# Fitting a minibinder to a Helicobacter toxin domain

The starting design is a 94-residue minibinder that lays its long third helix across the target's strands and neighbouring loops. Its first strand and second helix make further contacts at the rim. The target is a bacterial toxin 50 domain-containing protein from Helicobacter.

Target sequence: MENKYGLKTSNQLNKAGYKGIGSNSNVYWARDSKQIKEIWDDITEGAEILEDRINPKTGERIAMRKLSDGTILRLRKTSRTGGSAIDIGRKKPNNVIHNKAKEDGDW

Starting binder: QLFYYLYSYLFTWNLPLMNKKDEKELKKIFAEYGLKAEIRKKKGNPDTIIVNVFKKDGSPVKLDDFEQWMAFIIMSDFAMEYDEKLEKELKKNQ

Predicted structure:
């Protein structure tokens, strides 16, 4: 994932001397919402489609996929801080890919 | 066994320098969704937090419950918000 798309966590960027970052190793930063969707389409190719979930606070429909190793992927159009994201749930680590442009999804 | 696997790994996050105000805020967010969160810092690594989630009646959230999924979303959003806050603070000091 990070090799193909060049994504870094805040912690990895901090270790490389980039100022203005936190140290959260669970958050990866994509460029924009277009890249979020490109990553989603790539990593979910051939994945098991799970039933969509509905966020009861926002009404947002959240797409869900299951990878062969049991990883659960969730595609969100919005987030609390603004912008689309991919949630990655597995044994360890849990991760999220957020976009720096804070763009909501248009899918 | 699957229950322990997913519950254990969904709520471990690296959120450095979380103070009691931050913990109170996270617990408040969980409460807005009808959930109770217990937050602790890992001994020997206080930048790592462990969050245990319960229904309001004190019963544990089950693996396939809507509440398990919602708790993950809450933590994911909180982690993104926390990371962004630190980034803004560091930019102000440059």
């Amino acid at each position: 994932m990070e090799n193909k798309y060049g994504l870094k966590t805040s912690n990895q960027l901090n270790k490389a001397g980039y100022k203005g970052i936190g140290s959260n190793s669970n958050v990866y930063w994509a460029r924009d919402s277009k890249q979020i969707k490109e990553i989603w389409d790539d990593i979910t190719e051939g994945a098991e489609i799970l039933e969509d979930r509905i966020n009861p606070k926002t009404g947002e429909r959240i797409a869900m996929r299951k990878l062969s190793d049991g990883t659960i992927l969730r595609l969100r159009k919005t987030s609390r801080t603004g912008g689309s994201a991919i949630d990655i749930g597995r044994k360890k680590p849990n991760n999220v890919i957020h976009n720096k442009a804070k763009e909501d999804g248009d899918w | 066994q699957l229950f322990y696997y997913l519950y254990s790994y969904l709520f471990t996050w690296n959120l450095p320098l979380m103070n009691k105000k931050d913990e109170k805020e996270l617990k408040k967010i969980f409460a807005e969704y009808g959930l109770k969160a217990e937050i602790r810092k890992k001994k020997g690594n206080p930048d790592t937090i462990i969050v245990n989630v319960f229904k309001k009646d004190g019963s544990p959230v089950k693996l396939d419950d809507f509440e398990q999924w919602m708790a993950f979303i809450i933590m994911s959003d909180f982690a993104m918000e926390y990371d962004e806050k630190l980034e803004k603070e560091l930019k102000k000091n440059q």

Every structure and binding verdict here comes from computation, not experiment. Mutations are always in the binder, and each mutant is built from and compared with the best design so far, called the working design.

## The first strand and the helical face

Binder Y9, in the first strand, rests against target K91, while binder S76, in the long helix, hydrogen-bonds to target R76 and D87. What is the expected binding outcome of Y9→F/S76→A?

Probably unchanged binding, so the starting design stays. Both mutations remove a hydroxyl, but the mutant's placement is too uncertain to show how that is tolerated.

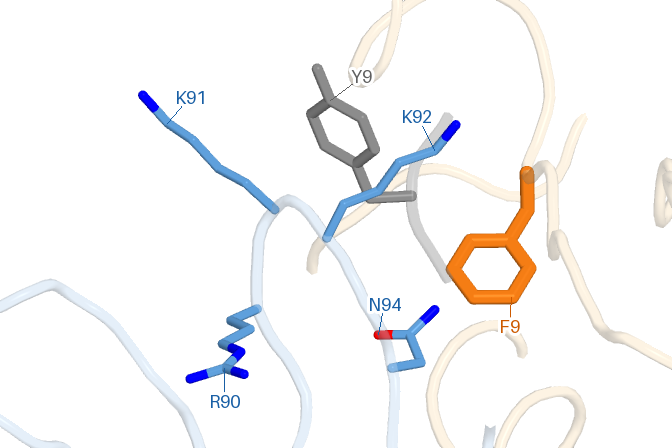
Y9→F overlaid on the earlier pose near target K91 and N94, with the old side chain gray, the new one orange and target residues blue. Only one of the repeated predictions is pictured each time, with dashes for its possible hydrogen bonds; the text counts only contacts that most of the models share.

Binder Y33, in the second helix, leans on target K57, and binder D83, in the long helix, hydrogen-bonds to target S10. What verdict would you give Y33→Q/D83→E?

Unfavourable; predicted binding goes down, and no reliable pose emerges. Losing the aromatic ring or lengthening the acid could each be responsible.

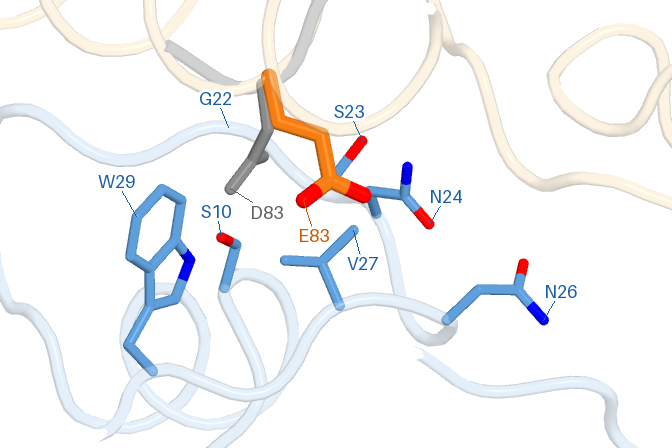
D83→E overlaid on the earlier pose near target S10, N24 and W29.

Binder T12, in the first strand, grazes target N26 and K92. In the long helix, F66 touches target P56, and M80 lies against target V27, V96 and H98. What would you expect T12→E/F66→D/M80→H to do to binding?

Probably strengthen it, and this mutant becomes the working design. E12 forms a salt bridge with target K92, and D66 forms one with target R53. H80 sits against target W29 and hydrogen-bonds to target T81 and H98. Acids plausibly suit this basic surface, though no single mutation can take the credit.

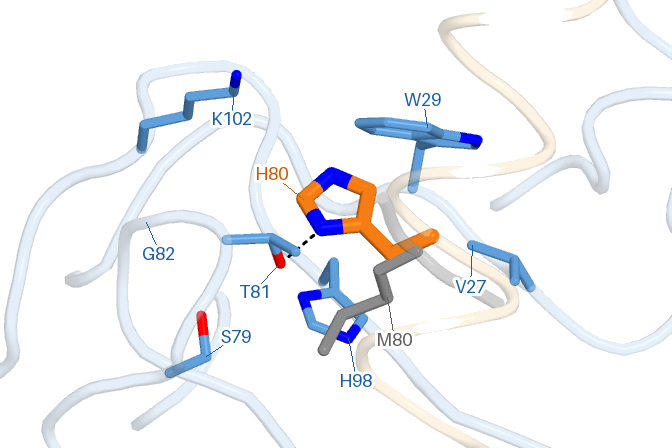
M80→H among target W29, T81 and H98.

Binder E12 now pairs with target K92, while binder D83 bonds to target S10 and touches target N24. What's the verdict on E12→T/D83→E?

Unfavourable, with weaker predicted binding and an uncertain pose. Threonine cannot keep the salt bridge, but D83→E has now appeared in two losing mutants and may share the blame.

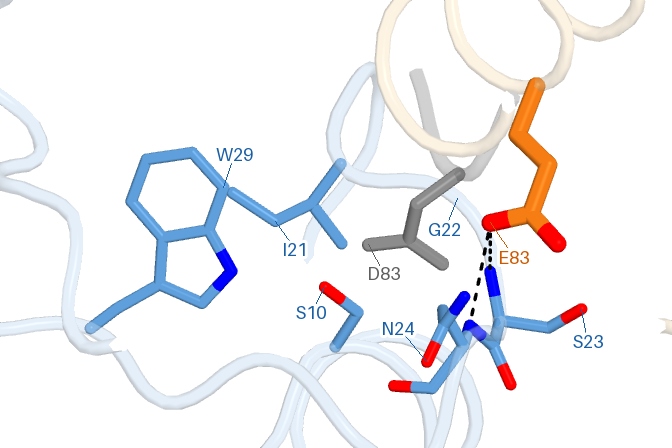
D83→E beside target S10, N24 and W29.

## Around target R76 and the loop beyond it

Midway along the long helix, binder D77 forms a salt bridge with target R76, touches target S79 and R80, and hydrogen-bonds to the latter's backbone. Its neighbour F78 only brushes target R80. What binding outcome do you expect from D77→H/F78→W?

Probably greatly diminished binding. The model cannot place this mutant with confidence. Histidine gives up the negative charge facing the arginine, a likely cost, although the bulkier tryptophan may contribute.

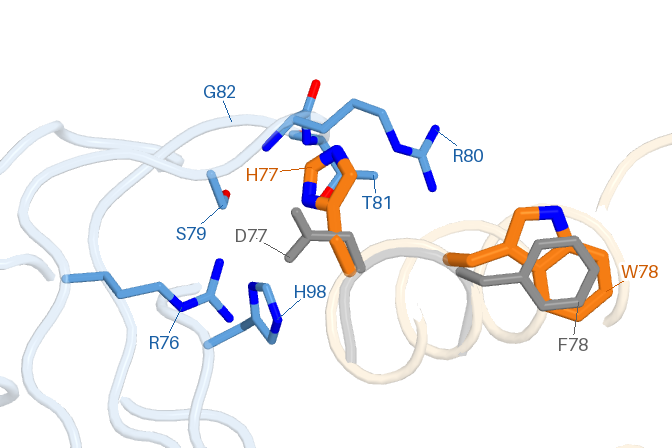
D77→H/F78→W overlaid on the earlier pose near target R76, S79 and R80.

Binder L15, in a loop, has only marginal contact with target N24, and D77 still pairs with target R76. How would you judge L15→F/D77→R?

Very unfavourable; predicted binding falls sharply, with no dependable pose. A positive side chain near target R76 and R80 would probably be repelled. The effect of F15 cannot be separated out.

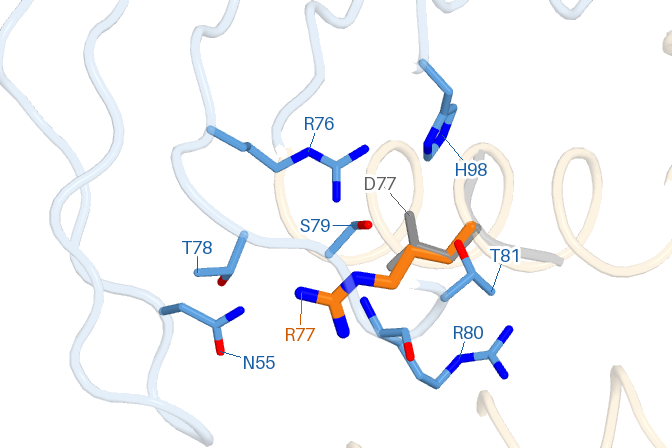
D77→R overlaid on the earlier pose near target R76, R80 and H98.

Binder Y33 lies against target K57, and binder I73, a helical turn before D77, against target R76. What might Y33→F/I73→T do to the strength of binding?

Probably weaken it a great deal, and the pose is again doubtful. Threonine keeps isoleucine's branching but is shorter and more polar, so it may cover the arginine's hydrocarbon stem poorly. The lost tyrosine hydroxyl could also matter.

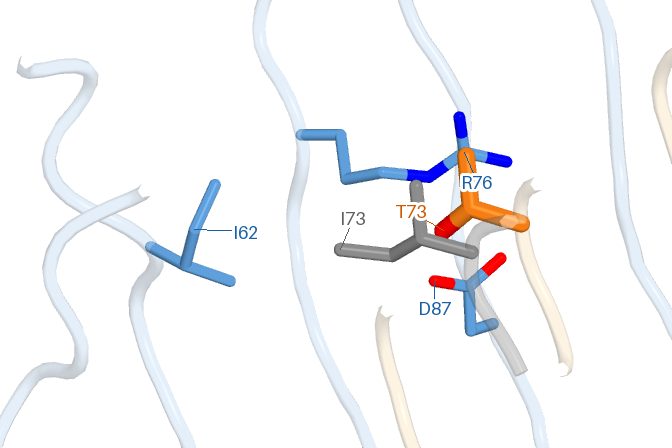
I73→T beside target I62, R76 and D87.

Binder D66 pairs with target R53, and binder H80 contacts target W29, T81 and H98. What's the verdict on restoring the original residues with D66→F/H80→M?

Unfavourable: binding is predicted to weaken, and the placement becomes unreliable. Since E12 is still present, at least one of D66 and H80 seems to earn its place, perhaps through polar bonds that the hydrophobic originals cannot make.

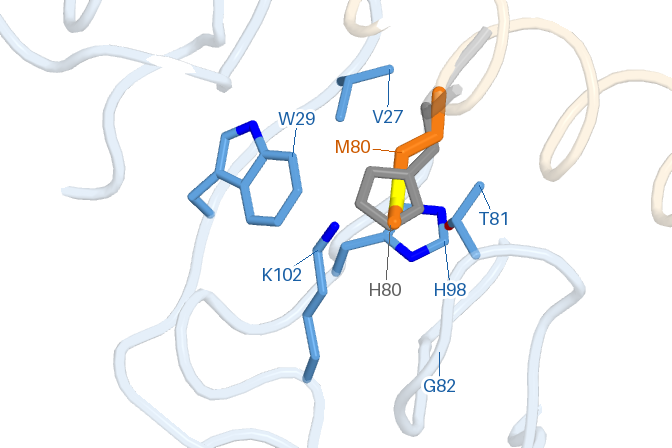
H80→M among target V27, W29, T81 and H98.

## The patches at target R74 and S10

Binder I29, in the second helix, just reaches target R80. Binder F72, in the long helix, lies across target D87, I88, G89 and N94. What is the expected outcome of I29→L/F72→Q?

Probably improved binding, and both mutations are carried forward. L29 settles against target R80, while Q72 hydrogen-bonds to target R74 and touches target P93. An amide may suit these polar surroundings better than a phenyl ring.

The whole pose also shifts, so the gain need not be local. Binder L10 and W13 gain hydrogen bonds to target K92 and P93, while binder E12 loses its salt bridge and Y33 leaves target K57.

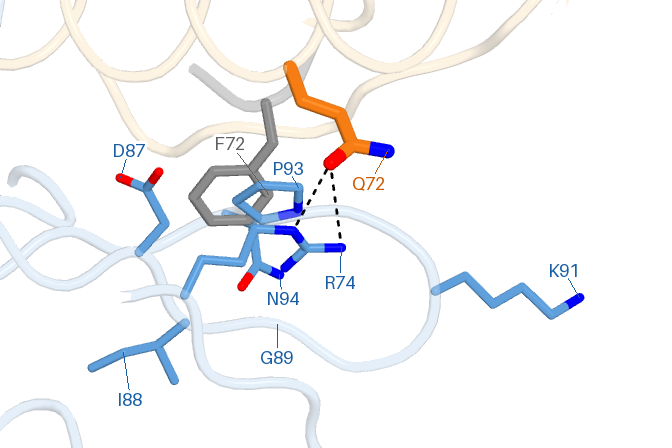
F72→Q near target R74, D87, P93 and N94.

Early in the long helix, binder W69 spreads over target R53, I62, M64 and R74. Further along, binder D83 now hydrogen-bonds to target S25 and W29 and touches target V27. What verdict would you give W69→S/D83→H?

Very favourable; predicted binding rises greatly, making this the working design. S69 hydrogen-bonds to target R74, and H83 rests against target S10 and V27. Binder Y33 returns to target P56 and K57, and binder F11 moves from target K92 to N94. Removing the large ring may let the helix seat better, though H83 could be just as important.

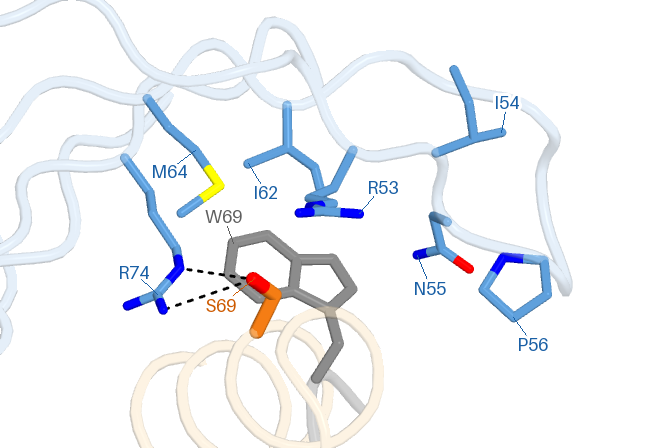
W69→S near target R53, I62, M64 and R74.

Binder W13, in the first strand, lies against target N26, N94, N95 and V96, while S69 bonds to target R74. What would you expect W13→Y/S69→W to do?

Probably weaken binding severely, with no trustworthy pose. The result fits a preference for a small residue at 69, but tyrosine may also fail to fill the space that W13 occupies.

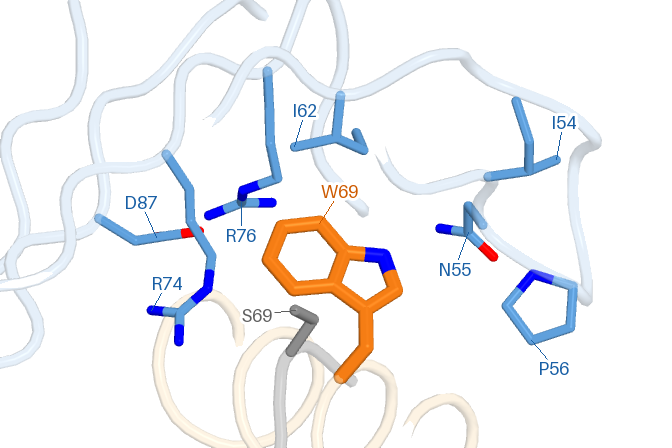
S69→W near target I62, R74 and R76.

Toward the far end of the long helix, binder E87 makes only glancing contact with target K100. What's the verdict on E87→I?

Favourable: predicted binding improves, and I87 joins the working design. The isoleucine nestles against target S10 and N14. This mutation stands alone, so the gain is its own, probably because a compact nonpolar side chain covers surface that the glutamate left unused.

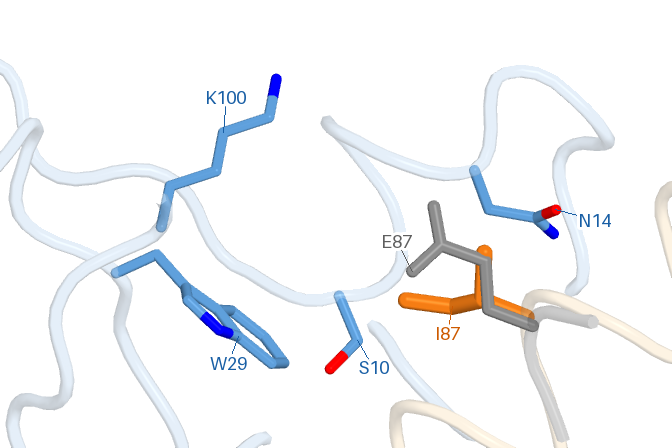
E87→I near target S10, N14 and K100.

## The core of the long helix and its flanks

Binder Y9 now only skims target R74, while binder I73 fits against target I62 and R76. What binding outcome would you expect from Y9→E/I73→L?

Probably much diminished binding, and the pose is unresolved. Leucine looks like a mild substitution but moves the side chain's branch point, while glutamate might unsettle the binder's strand. This pair cannot distinguish those explanations.

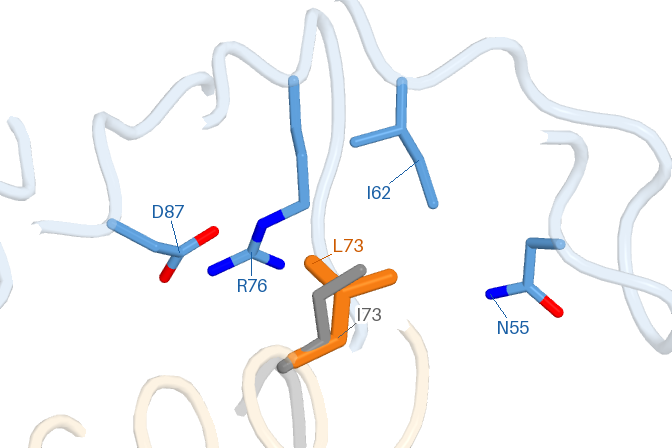
I73→L overlaid on the earlier pose near target I62 and R76.

Binder S69 bonds to target R74, and Q72 touches target R74 and D87 while bonding to target N94. Binder H80 contacts target W29 and H98 and bonds to target T81. How would you judge S69→W/Q72→S/H80→N?

Very unfavourable; computed binding drops steeply. W69 contacts target I62 and R74 but lacks the serine's hydrogen bond, and S72 hardly reaches target R74. Binder E12 loses the salt bridge it had regained with target K92.

N80, meanwhile, hydrogen-bonds to target W29, T81 and H98, so local gains need not make a better interface. Both mutants that restore W69 fare badly, which casts suspicion on its bulk.

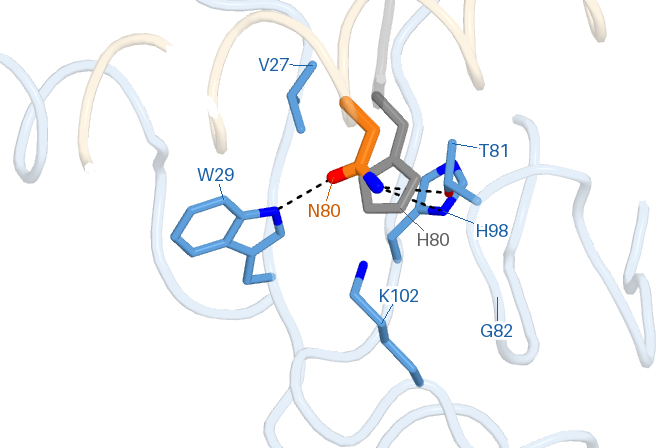
H80→N among target V27, W29, T81 and H98.

Binder S76 hydrogen-bonds to target D87 and touches target V96. Binder D77 keeps its salt bridge to target R76, touches target T81, and bonds to target H98 and the backbone of target R80. What should S76→L/D77→H do to binding?

Probably weaken it drastically, and the model finds no convincing placement. Leucine cannot hydrogen-bond through its side chain and may crowd the site, while histidine again removes the charge at 77.

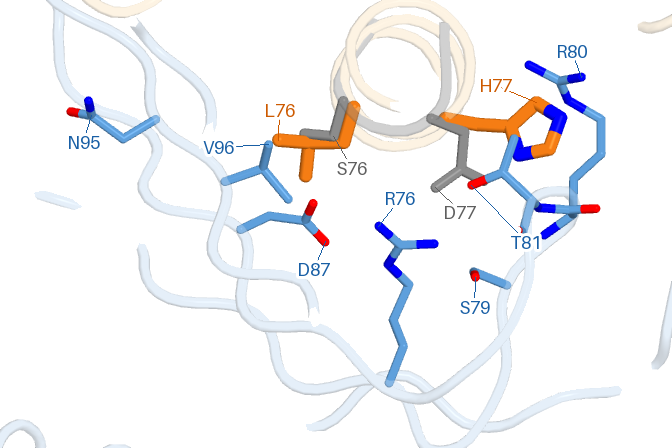
S76→L/D77→H overlaid on the earlier pose near target R76, R80, D87 and V96.

Binder I73 remains against target I62 and R76. What's the verdict on I73→L by itself?

Strongly unfavourable, with far weaker predicted binding and an uncertain pose. This mutation alone is therefore enough to account for the loss seen alongside Y9→E. Because the two residues are isomers of similar hydrophobicity, the site probably selects for shape.

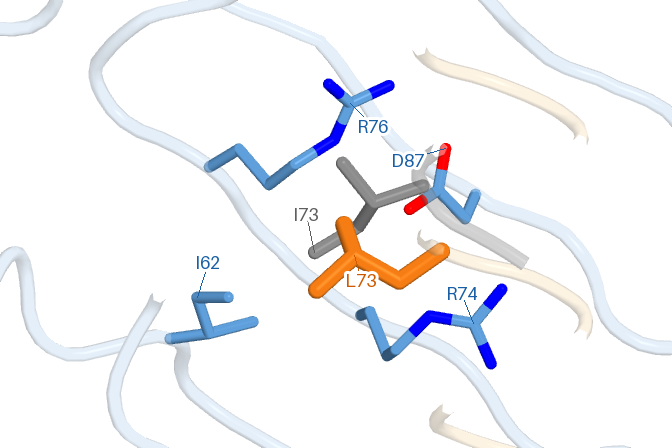
I73→L beside target I62, R74 and R76.

In the long helix, binder A79 lightly brushes target V27, and binder E81 forms a salt bridge with target R80 and touches target T81. What is the expected outcome of A79→S/E81→D?

Probably diminished binding. S79 remains at the fringe of target V27, while D81 keeps contact with target T81 but loses the salt bridge. The shorter acid likely cannot reach the arginine, although serine may also make the helix less stable.

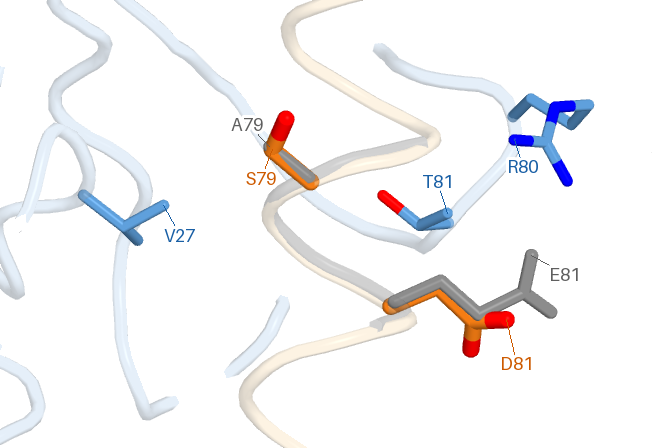
A79→S/E81→D near target V27, R80 and T81.

Binder L29 rests on target R80, and binder I73 on target I62 and R76. What verdict would you give L29→Q/I73→Y?

Very unfavourable; modelled binding falls a long way, leaving no credible pose. Tyrosine may be too large for a site where leucine already fares poorly, and glutamine offers the arginine's stem less nonpolar surface than L29 does.

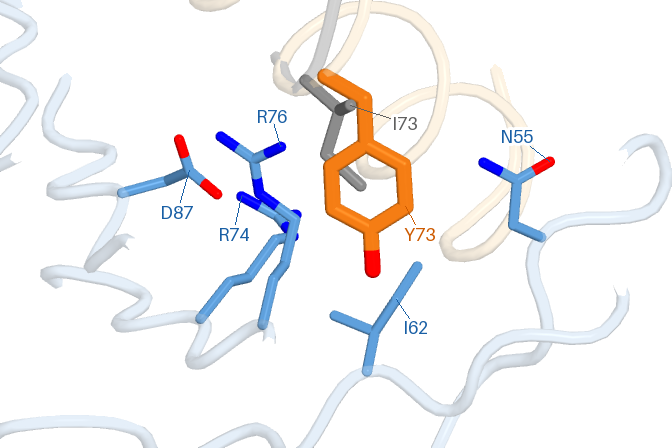
I73→Y overlaid on the earlier pose near target I62, R74 and R76.

Binder D66 pairs with target R53, and D77 with target R76. Near the end of the long helix, binder L90 lies against target N14 and Y18. What would you expect D66→E/D77→L/L90→I to do?

Probably weaken binding greatly, with the placement left in doubt. Leucine can make none of D77's side-chain polar bonds, making it the leading suspect, but the two subtler mutations are untested on their own.

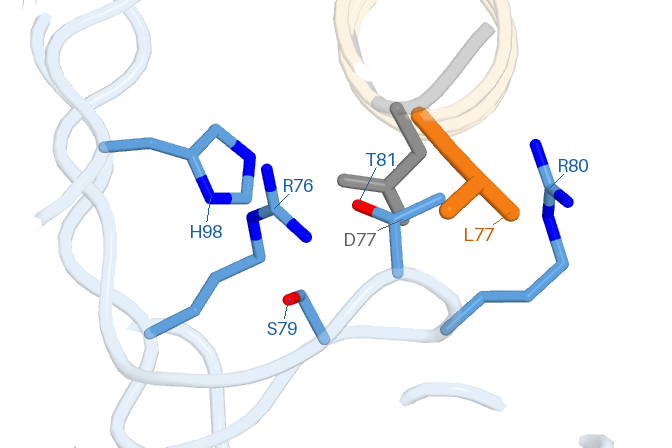
D77→L overlaid on the earlier pose near target R76, R80 and H98.

## The interface as a whole

The best design is the one completed by E87→I, carrying T12→E/I29→L/F66→D/W69→S/F72→Q/M80→H/D83→H/E87→I. It is predicted to bind far better than the starting design, and its modelled interface is confident.

Final binder: QLFYYLYSYLFEWNLPLMNKKDEKELKKLFAEYGLKAEIRKKKGNPDTIIVNVFKKDGSPVKLDDDEQSMAQIIMSDFAHEYHEKLIKELKKNQ

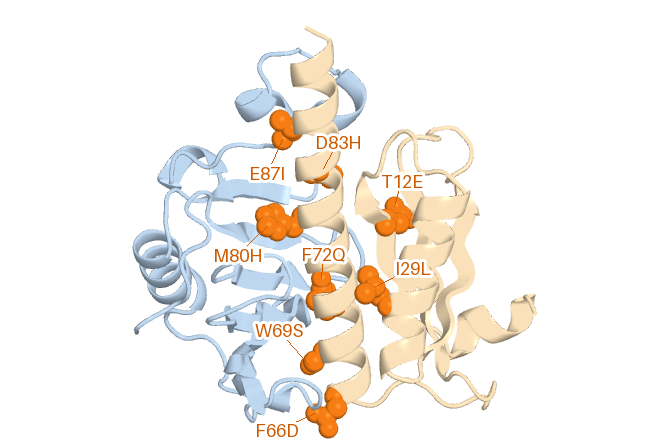
The whole final complex, with the target pale blue, the binder pale orange and side chains that differ from the start shown as orange spheres.

The predictions favour a long helix centred on binder I73 and D77. Position 73 appears to need isoleucine's shape against target I62 and R76. Position 77 appears to need an acid facing target R76, since every replacement loses heavily, though always alongside other mutations.

Around that core, the favoured design matches basic target residues with acids: binder E12 with target K92, D66 with target R53, and the longer E81 with target R80. It uses polar side chains at binder S69 and Q72 beside target R74, at S76 against target D87, and at H80 and H83 near target W29 and S10, respectively. Nonpolar contacts come from binder W13 and L29 at the rim, and from I87 and L90 beside target N14. Only I73 and I87 are supported by single mutations.

The predictions argue against large aromatics at binder positions 69 and 73, neutral or positive residues at 77, and a shortened acid at 81. They also warn against treating similar side chains as interchangeable, since even leucine in place of I73 carries a large predicted cost.